# Fitting a minibinder to the UPF0122 protein CVV02_09710

The target is CVV02_09710, a UPF0122 family protein from Bacillota. Its binding site is a mostly helical surface, where aromatic and aliphatic side chains form a hydrophobic patch bordered by polar and charged residues.

Target sequence: MNEIVEKTLLYDFYGELLTDNQKKIYGYYHLDDLSLGEISEQMNISRQGVFDALKRCDHQLRHFEEMLQLVKKFAHNTSRVQEIAKLVGAIKGKLSSTDESLLEEVNRIEYITKSLLKDL

The starting minibinder, 63 residues long: PTLEQFMEGFPDAVITDEDRAEMRRLFDEMIRDQPSASGAAYARQLRNNRRLIELLRRGYRRA

Folding the sequences together gives this model.
Amino acid sequence: MNEIVEKTLLYDFYGELLTDNQKKIYGYYHLDDLSLGEISEQMNISRQGVFDALKRCDHQLRHFEEMLQLVKKFAHNTSRVQEIAKLVGAIKGKLSSTDESLLEEVNRIEYITKSLLKDL
Amino acid sequence: PTLEQFMEGFPDAVITDEDRAEMRRLFDEMIRDQPSASGAAYARQLRNNRRLIELLRRGYRRA
Repeated sequence: MNEIVEKTLLYDFYGELLTDNQKKIYGYYHLDDLSLGEISEQMNISRQGVFDALKRCDHQLRHFEEMLQLVKKFAHNTSRVQEIAKLVGAIKGKLSSTDESLLEEVNRIEYITKSLLKDL
Repeated sequence: PTLEQFMEGFPDAVITDEDRAEMRRLFDEMIRDQPSASGAAYARQLRNNRRLIELLRRGYRRA
């Protein structure tokens, strides 16, 4: 999993644990790719203060994930649904016009898989 | 993992006996939910996670 995607998911699942200022600092650094100096200026705190806040945020979010593994569970489910969608597309590409009954069933499976991916 | 192990990461939170009992029920349920669980199990995980965080934040406000 891409590190930016992982940081986004940790934030989405566990970010409410963080104070409002911690959420801003974490988002600026990991999601908006600001430097410590840029965050320091934006928040009017020292660069060391930004670094310390990020370290605490990272420790707390990783502890939640180590114990509960919601990011891992989500990634596992998403990967399985994505593979189903890929296989449905491949099957659909192999069907001829004479396979109308099968095409209808494949189209319904495709609809369900796309709906699942939107809800994830 | 146990709630006691989880709480080692939050030593400063002041958790009442009542809140600890609720946290234990939430934590144990979340651990039982499997990675390939149904959509209903996933929704339950998110709801329980939100409540667990709420109880932790309450404990920090007391500290």

Nothing here has been measured: all structures and outcomes are computed predictions.

In the starting complex, binder Phe6 in helix 1 and Phe10 in the following loop rest against target His63 and Phe64. From helix 2, binder Phe27 and Met30 together cover target Met67, Leu68 and Leu70, while helix 3 runs past target Phe13, Tyr14 and Leu17. Every edit is to the binder, and each mutant is built from and compared with the incumbent, the best design so far.

## Helix 3, its preceding loop and the edge of helix 1

In simulations of the complex, the p.Leu56Trp mutant binds far less favorably than the incumbent. Binder Leu56, in helix 3, lies against target Phe64. With tryptophan there, the binder cannot be placed reliably, so there are no new contacts to interpret. The indole ring may simply be too large for the space.

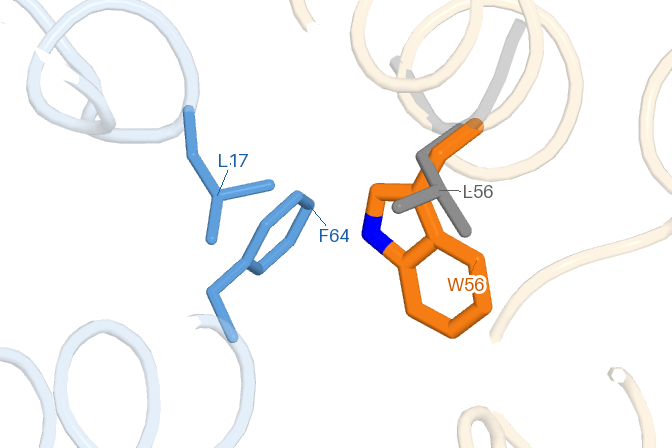
The p.Leu56Trp mutant is laid onto the earlier design's pose near target Leu17 and Phe64, with the old side chain gray, the new one orange and target residues blue. The close-ups each come from a single predicted structure, whose polar contacts are dashed; some don't hold up in repeat predictions, and the text doesn't count them.

The modelled interface after p.Ala37Asp is plausibly more stable, and this mutant becomes the incumbent. Binder Ala37, in the loop before helix 3, only grazes target Asn77, and the aspartate finds no lasting partner. Elsewhere, binder Leu56 gains contact with target Leu17. A negative charge may suit a loop near target Lys73 and Arg80, but no direct contact of Asp37 explains the gain.

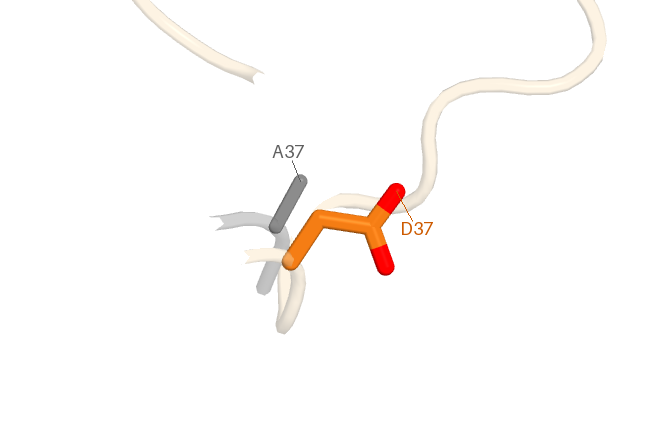
The p.Ala37Asp edit is shown with no target residue near enough to draw.

The pair p.Gln5Met + p.Leu56Met probably impairs binding severely, according to the prediction. Binder Gln5 in helix 1 brushes target His63 and Met67, while Leu56 sits against target Leu17 and Phe64. The mutant has no dependable docking arrangement. A longer, more flexible side chain may fit poorly at position 56, but either edit could be responsible.

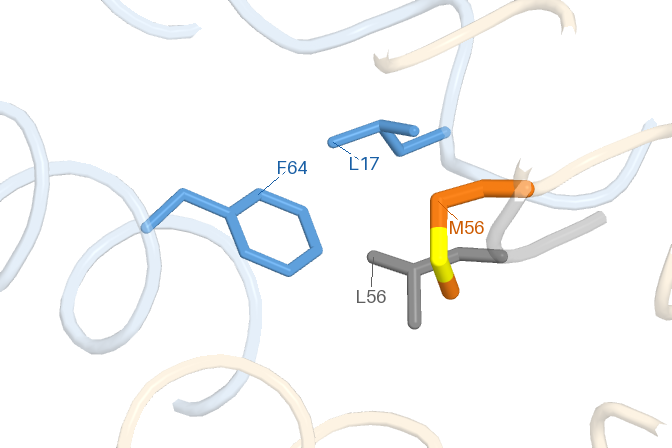
The p.Leu56Met edit appears beside target Leu17 and Phe64.

With p.Ser36Tyr introduced, predicted affinity falls sharply. Binder Ser36 is a loop residue in only glancing contact with target His76 and Arg80, so lost contacts hardly explain why the complex becomes uncertain. Perhaps the loop needs a small residue to lie close to the target.

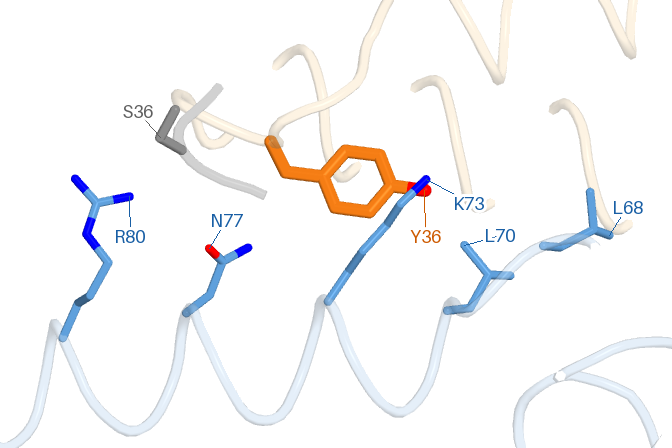
The p.Ser36Tyr mutant is superposed on the earlier pose, near target Leu68, Leu70, Lys73, Asn77 and Arg80.

## The hydrophobic patch and neighboring backbone

Consider p.Asn49Trp, which is predicted to worsen binding greatly. Binder Asn49 in helix 3 hydrogen-bonds to the backbone of target Phe13 and nestles against target Tyr14 and Leu70. Tryptophan yields no credible placement. It likely both crowds the site and fails to reproduce the small amide's hydrogen bond.

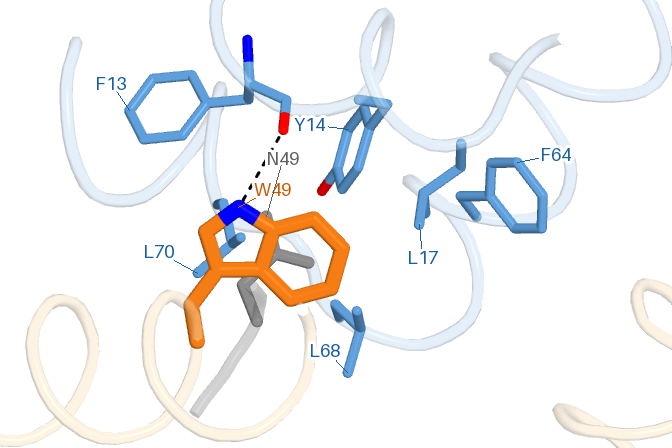
The p.Asn49Trp edit is shown among target Phe13, Tyr14, Leu17, Phe64, Leu68 and Leu70.

The edit p.Arg57Ile is likely a major setback. Binder Arg57, further along helix 3, hydrogen-bonds to the backbone of target Glu16. Isoleucine is shorter and has no side-chain donor, which may be why the mutant's position on the target is unresolved.

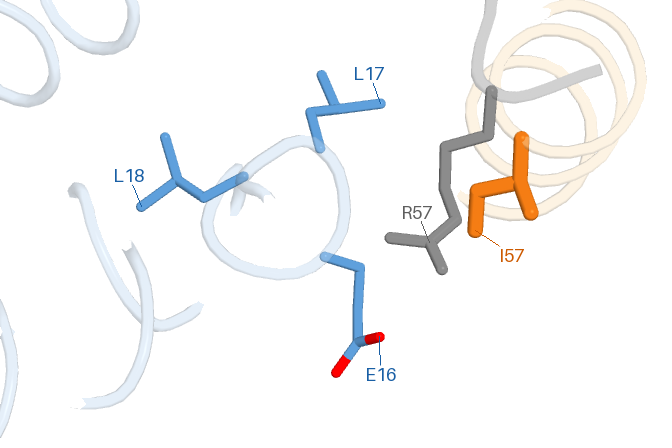
The p.Arg57Ile edit appears beside target Glu16, Leu17 and Leu18.

In simulations, the p.Phe27Val mutant binds much less favorably than the incumbent. The ring of binder Phe27 reaches from helix 2 to target Met67 and Leu68, whereas valine gives no well-defined complex. Valine is still hydrophobic, but it probably falls short of those partners, and its beta branching is less suited to a helix.

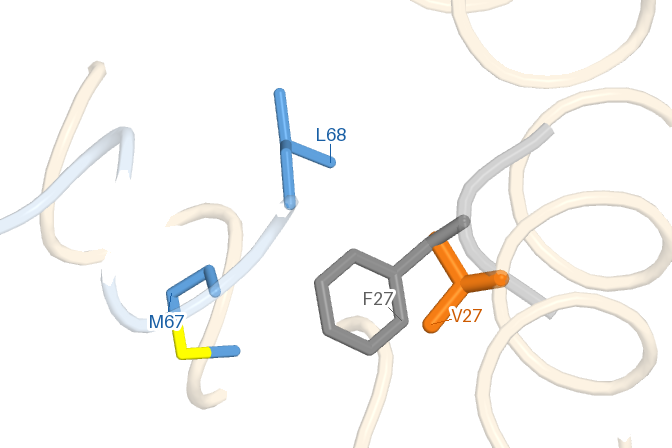
The p.Phe27Val edit is shown with target Met67 and Leu68.

The computed interface after p.Asn49Ile is plausibly far less stable. Isoleucine is close to asparagine in size and might seem a good neighbor for target Tyr14 and Leu70, yet the binder has no settled position. This suggests that bulk is not the only issue at position 49, and that the hydrogen bond to target Phe13 matters.

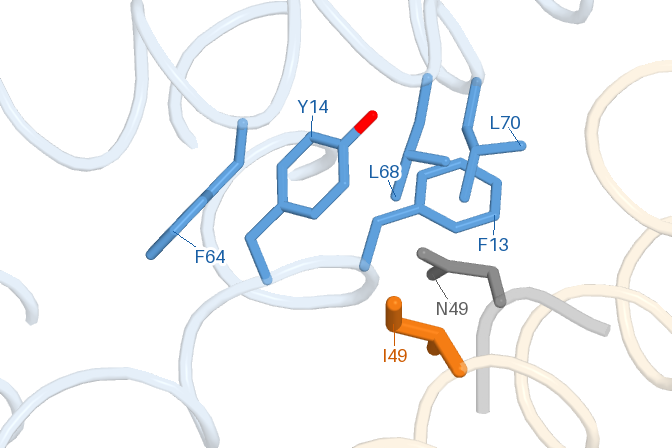
The p.Asn49Ile edit appears among target Phe13, Tyr14, Phe64, Leu68 and Leu70.

The edit p.Phe10Tyr is expected to impair binding badly. Binder Phe10 leans on target Leu17, His63 and Phe64, and adding a hydroxyl leaves the docking uncertain. One possible reason is that, in this setting, the polar group must shed water without gaining a partner.

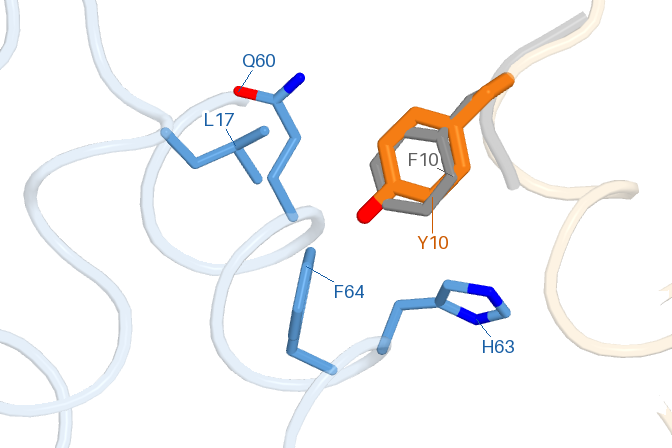
The p.Phe10Tyr mutant is laid onto the earlier pose beside target Leu17, Gln60, His63 and Phe64.

With p.Leu52Tyr introduced, computed affinity drops steeply. Binder Leu52 in helix 3 only skims target Phe64 and Leu68, and tyrosine produces no trustworthy arrangement. Light contact need not mean spare room: a large ring could disturb either the interface or the binder's own fold.

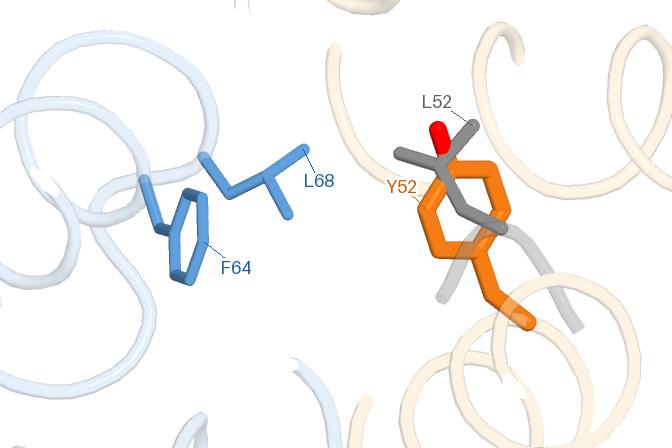
The p.Leu52Tyr edit is shown with target Phe64 and Leu68.

Consider p.Arg57Glu, which makes modelled binding much worse. Glutamate cannot donate arginine's hydrogen bond to the backbone of target Glu16, and no clear binding mode emerges. Repulsion from that acidic residue may contribute, but neutral isoleucine also fares badly, so losing arginine's reach and donors is the simpler inference.

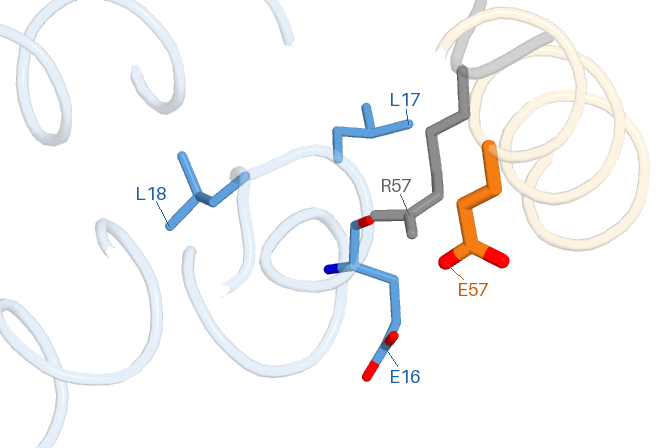
The p.Arg57Glu edit appears next to target Glu16, Leu17 and Leu18.

The edit p.Phe6Trp is likely a large setback. Binder Phe6 fits against target His63, Phe64 and Met67, with a backbone hydrogen bond to His63. The mutant cannot be positioned with confidence, perhaps because the wider ring pushes helix 1 out of register.

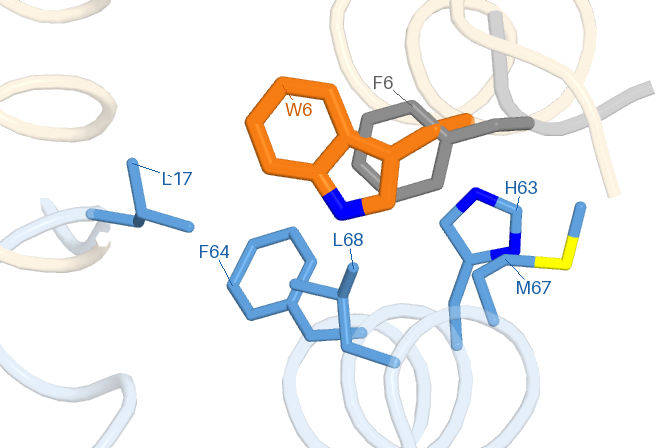
The p.Phe6Trp edit is shown among target Leu17, His63, Phe64, Met67 and Leu68.

In simulations, p.Met30Ala + p.Ile53Leu binds far less favorably than the incumbent. Binder Met30 covers target Leu68 and Leu70 and makes a backbone hydrogen bond to Lys73. Binder Ile53, in helix 3, meets target Tyr14, Glu16, Leu17 and Phe64. Alanine removes hydrophobic surface and leucine reshapes it, but the resulting complex is ill-defined and their effects cannot be separated.

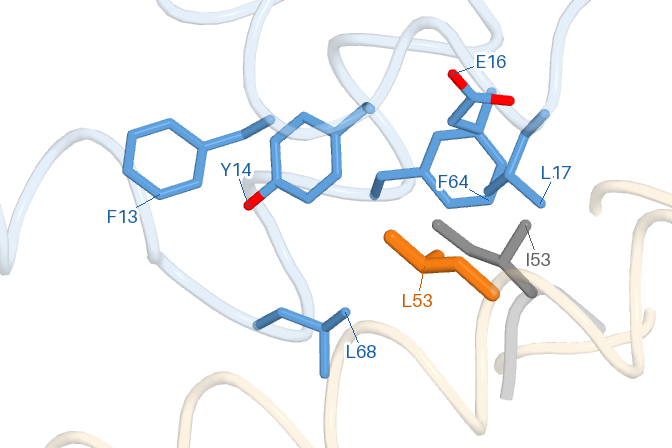
The p.Ile53Leu edit appears among target Phe13, Tyr14, Glu16, Leu17, Phe64 and Leu68.

The predicted interface after p.Ile31Phe is plausibly much less stable. Binder Ile31 in helix 2 has only marginal contact with target Met67 and Leu68, and phenylalanine leaves no reliable fit to inspect. Crowding is possible, as at position 52, though the contacts do not establish it.

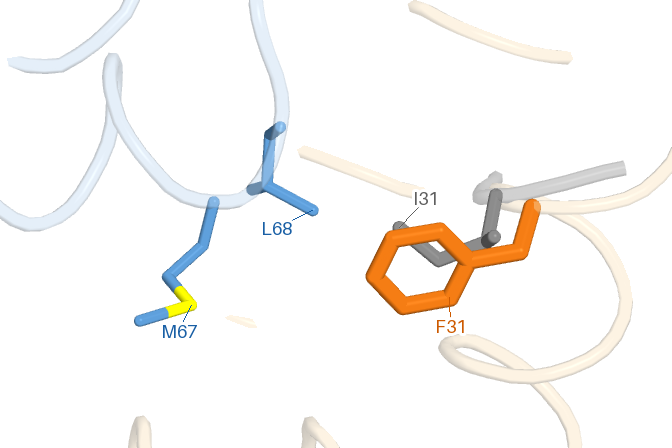
The p.Ile31Phe mutant is superposed on the earlier pose near target Met67 and Leu68.

## Along helix 3 and its flanks

The pair p.Phe10Tyr + p.Tyr60Leu probably makes no real difference to modelled binding, and neither edit is kept. Binder Tyr10 retains target His63 and Phe64 but loses Leu17, as does binder Leu56. In helix 3, Tyr60 grazes target Gln60, whereas Leu60 has no persistent contact. Since p.Phe10Tyr alone fares so poorly, p.Tyr60Leu appears to compensate, though the contacts do not show how.

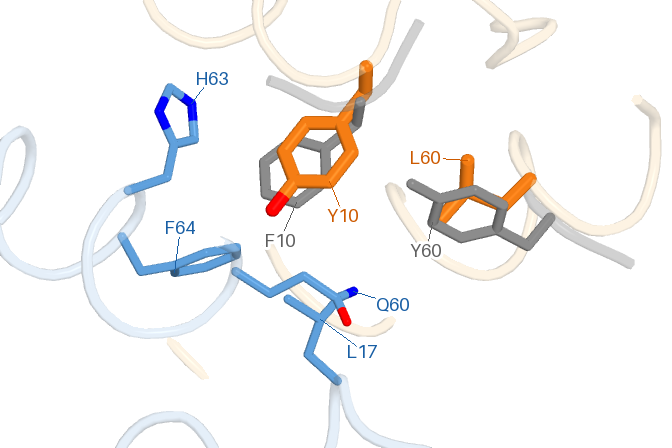
The p.Phe10Tyr + p.Tyr60Leu edits are shown with target Leu17, Gln60, His63 and Phe64.

With p.Asn49Phe introduced, expected affinity falls a long way. Phenylalanine has no side-chain group to bond with the backbone of target Phe13, and the binder's placement becomes doubtful. Tryptophan, isoleucine and phenylalanine differ in shape, but all lack the amide, which points to a need for that compact polar group.

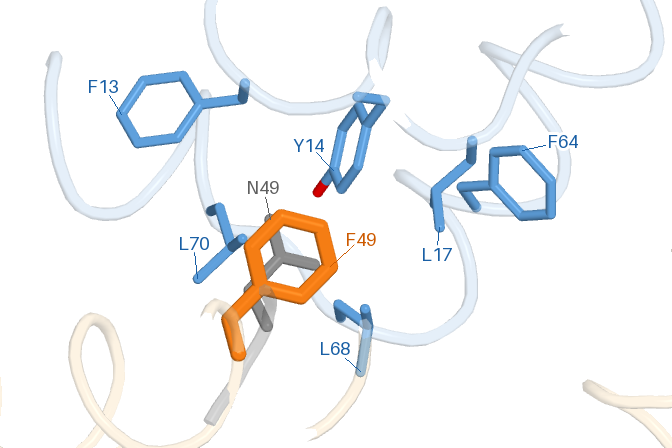
The p.Asn49Phe edit appears among target Phe13, Tyr14, Leu17, Phe64, Leu68 and Leu70.

Consider p.Tyr42Phe, which tends to improve predicted binding and joins p.Ala37Asp in the incumbent. Just before this edit, binder Tyr42 in helix 3 rests on target Phe74. Phe42 keeps that contact and adds target Phe13 and Lys73, while binder Gln45 now touches and hydrogen-bonds to Lys73. Removing the hydroxyl may let the ring settle more closely into nonpolar surroundings.

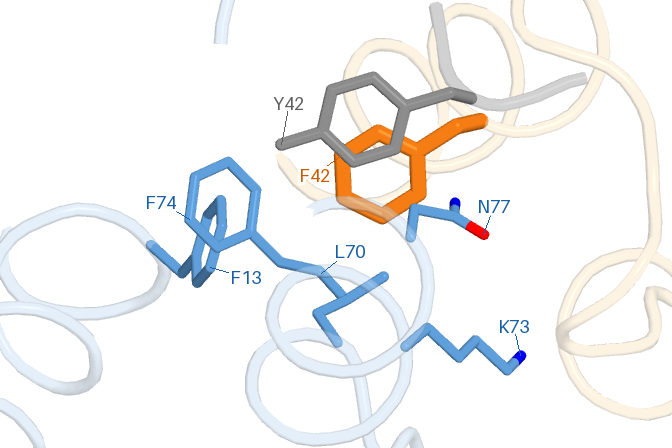
The p.Tyr42Phe edit is shown with target Phe13, Leu70, Lys73, Phe74 and Asn77.

The pair p.Asp33Leu + p.Leu56Thr is likely an improvement, and both edits are carried forward. Binder position 33 in helix 2 keeps its backbone hydrogen bond to target Lys73, while the smaller Thr56 holds target Leu17 and releases Phe64. Binder Gln5 now engages target His63 and Met67, and binder Phe6 reaches target Leu17. In exchange, binder Phe10 loses target His63, binder Phe27 loses target Met67, and binder Met30 gives up its bond to target Lys73. The binder seems to reseat itself, and neither edit can be credited alone.

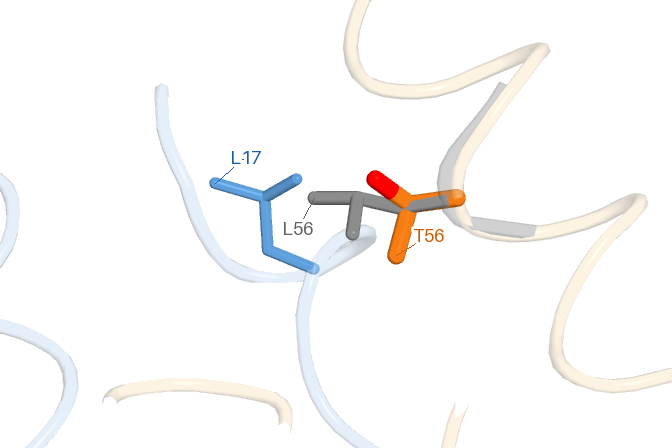
The p.Leu56Thr edit appears beside target Leu17, with the old binder laid onto the new pose.

## The whole interface

The best design overall carries p.Asp33Leu + p.Ala37Asp + p.Tyr42Phe + p.Leu56Thr. It ranks far above the start, and its interface is predicted with confidence.

Final sequence: PTLEQFMEGFPDAVITDEDRAEMRRLFDEMIRLQPSDSGAAFARQLRNNRRLIELTRRGYRRA

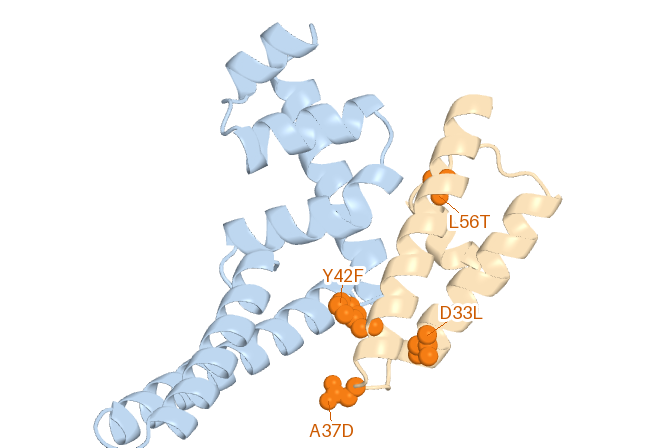
The final complex shows the target in pale blue and the binder in pale orange, with side chains that differ from the start as orange spheres.

The predictions favor a closely fitted hydrophobic center. Binder Phe6, Phe10, Phe27, Met30, Leu46 and Ile53 cover the patch formed by target Phe13, Leu17, Phe64, Met67, Leu68 and Leu70. At binder position 42, phenylalanine is preferred to tyrosine against target Phe74.

They also favor specific polar anchors. Binder position 49 calls for asparagine, bonded to the backbone of target Phe13. Position 57 calls for arginine, which in the final model bonds to the target backbone and forms salt bridges with target Glu16 and Asp20. In that model, binder Asp37 pairs with target Arg80, and binder Leu33, Gln34, Ser36 and Gln45 hydrogen-bond to target Lys73, mostly through backbone atoms. Threonine suits position 56, at least alongside Leu33.

The predictions argue against larger aromatic side chains at binder positions 6, 31, 36, 52 and 56, shrinking Phe27 to valine, introducing Tyr10 on its own, and giving up the hydrogen-bonding side chains of Asn49 or Arg57.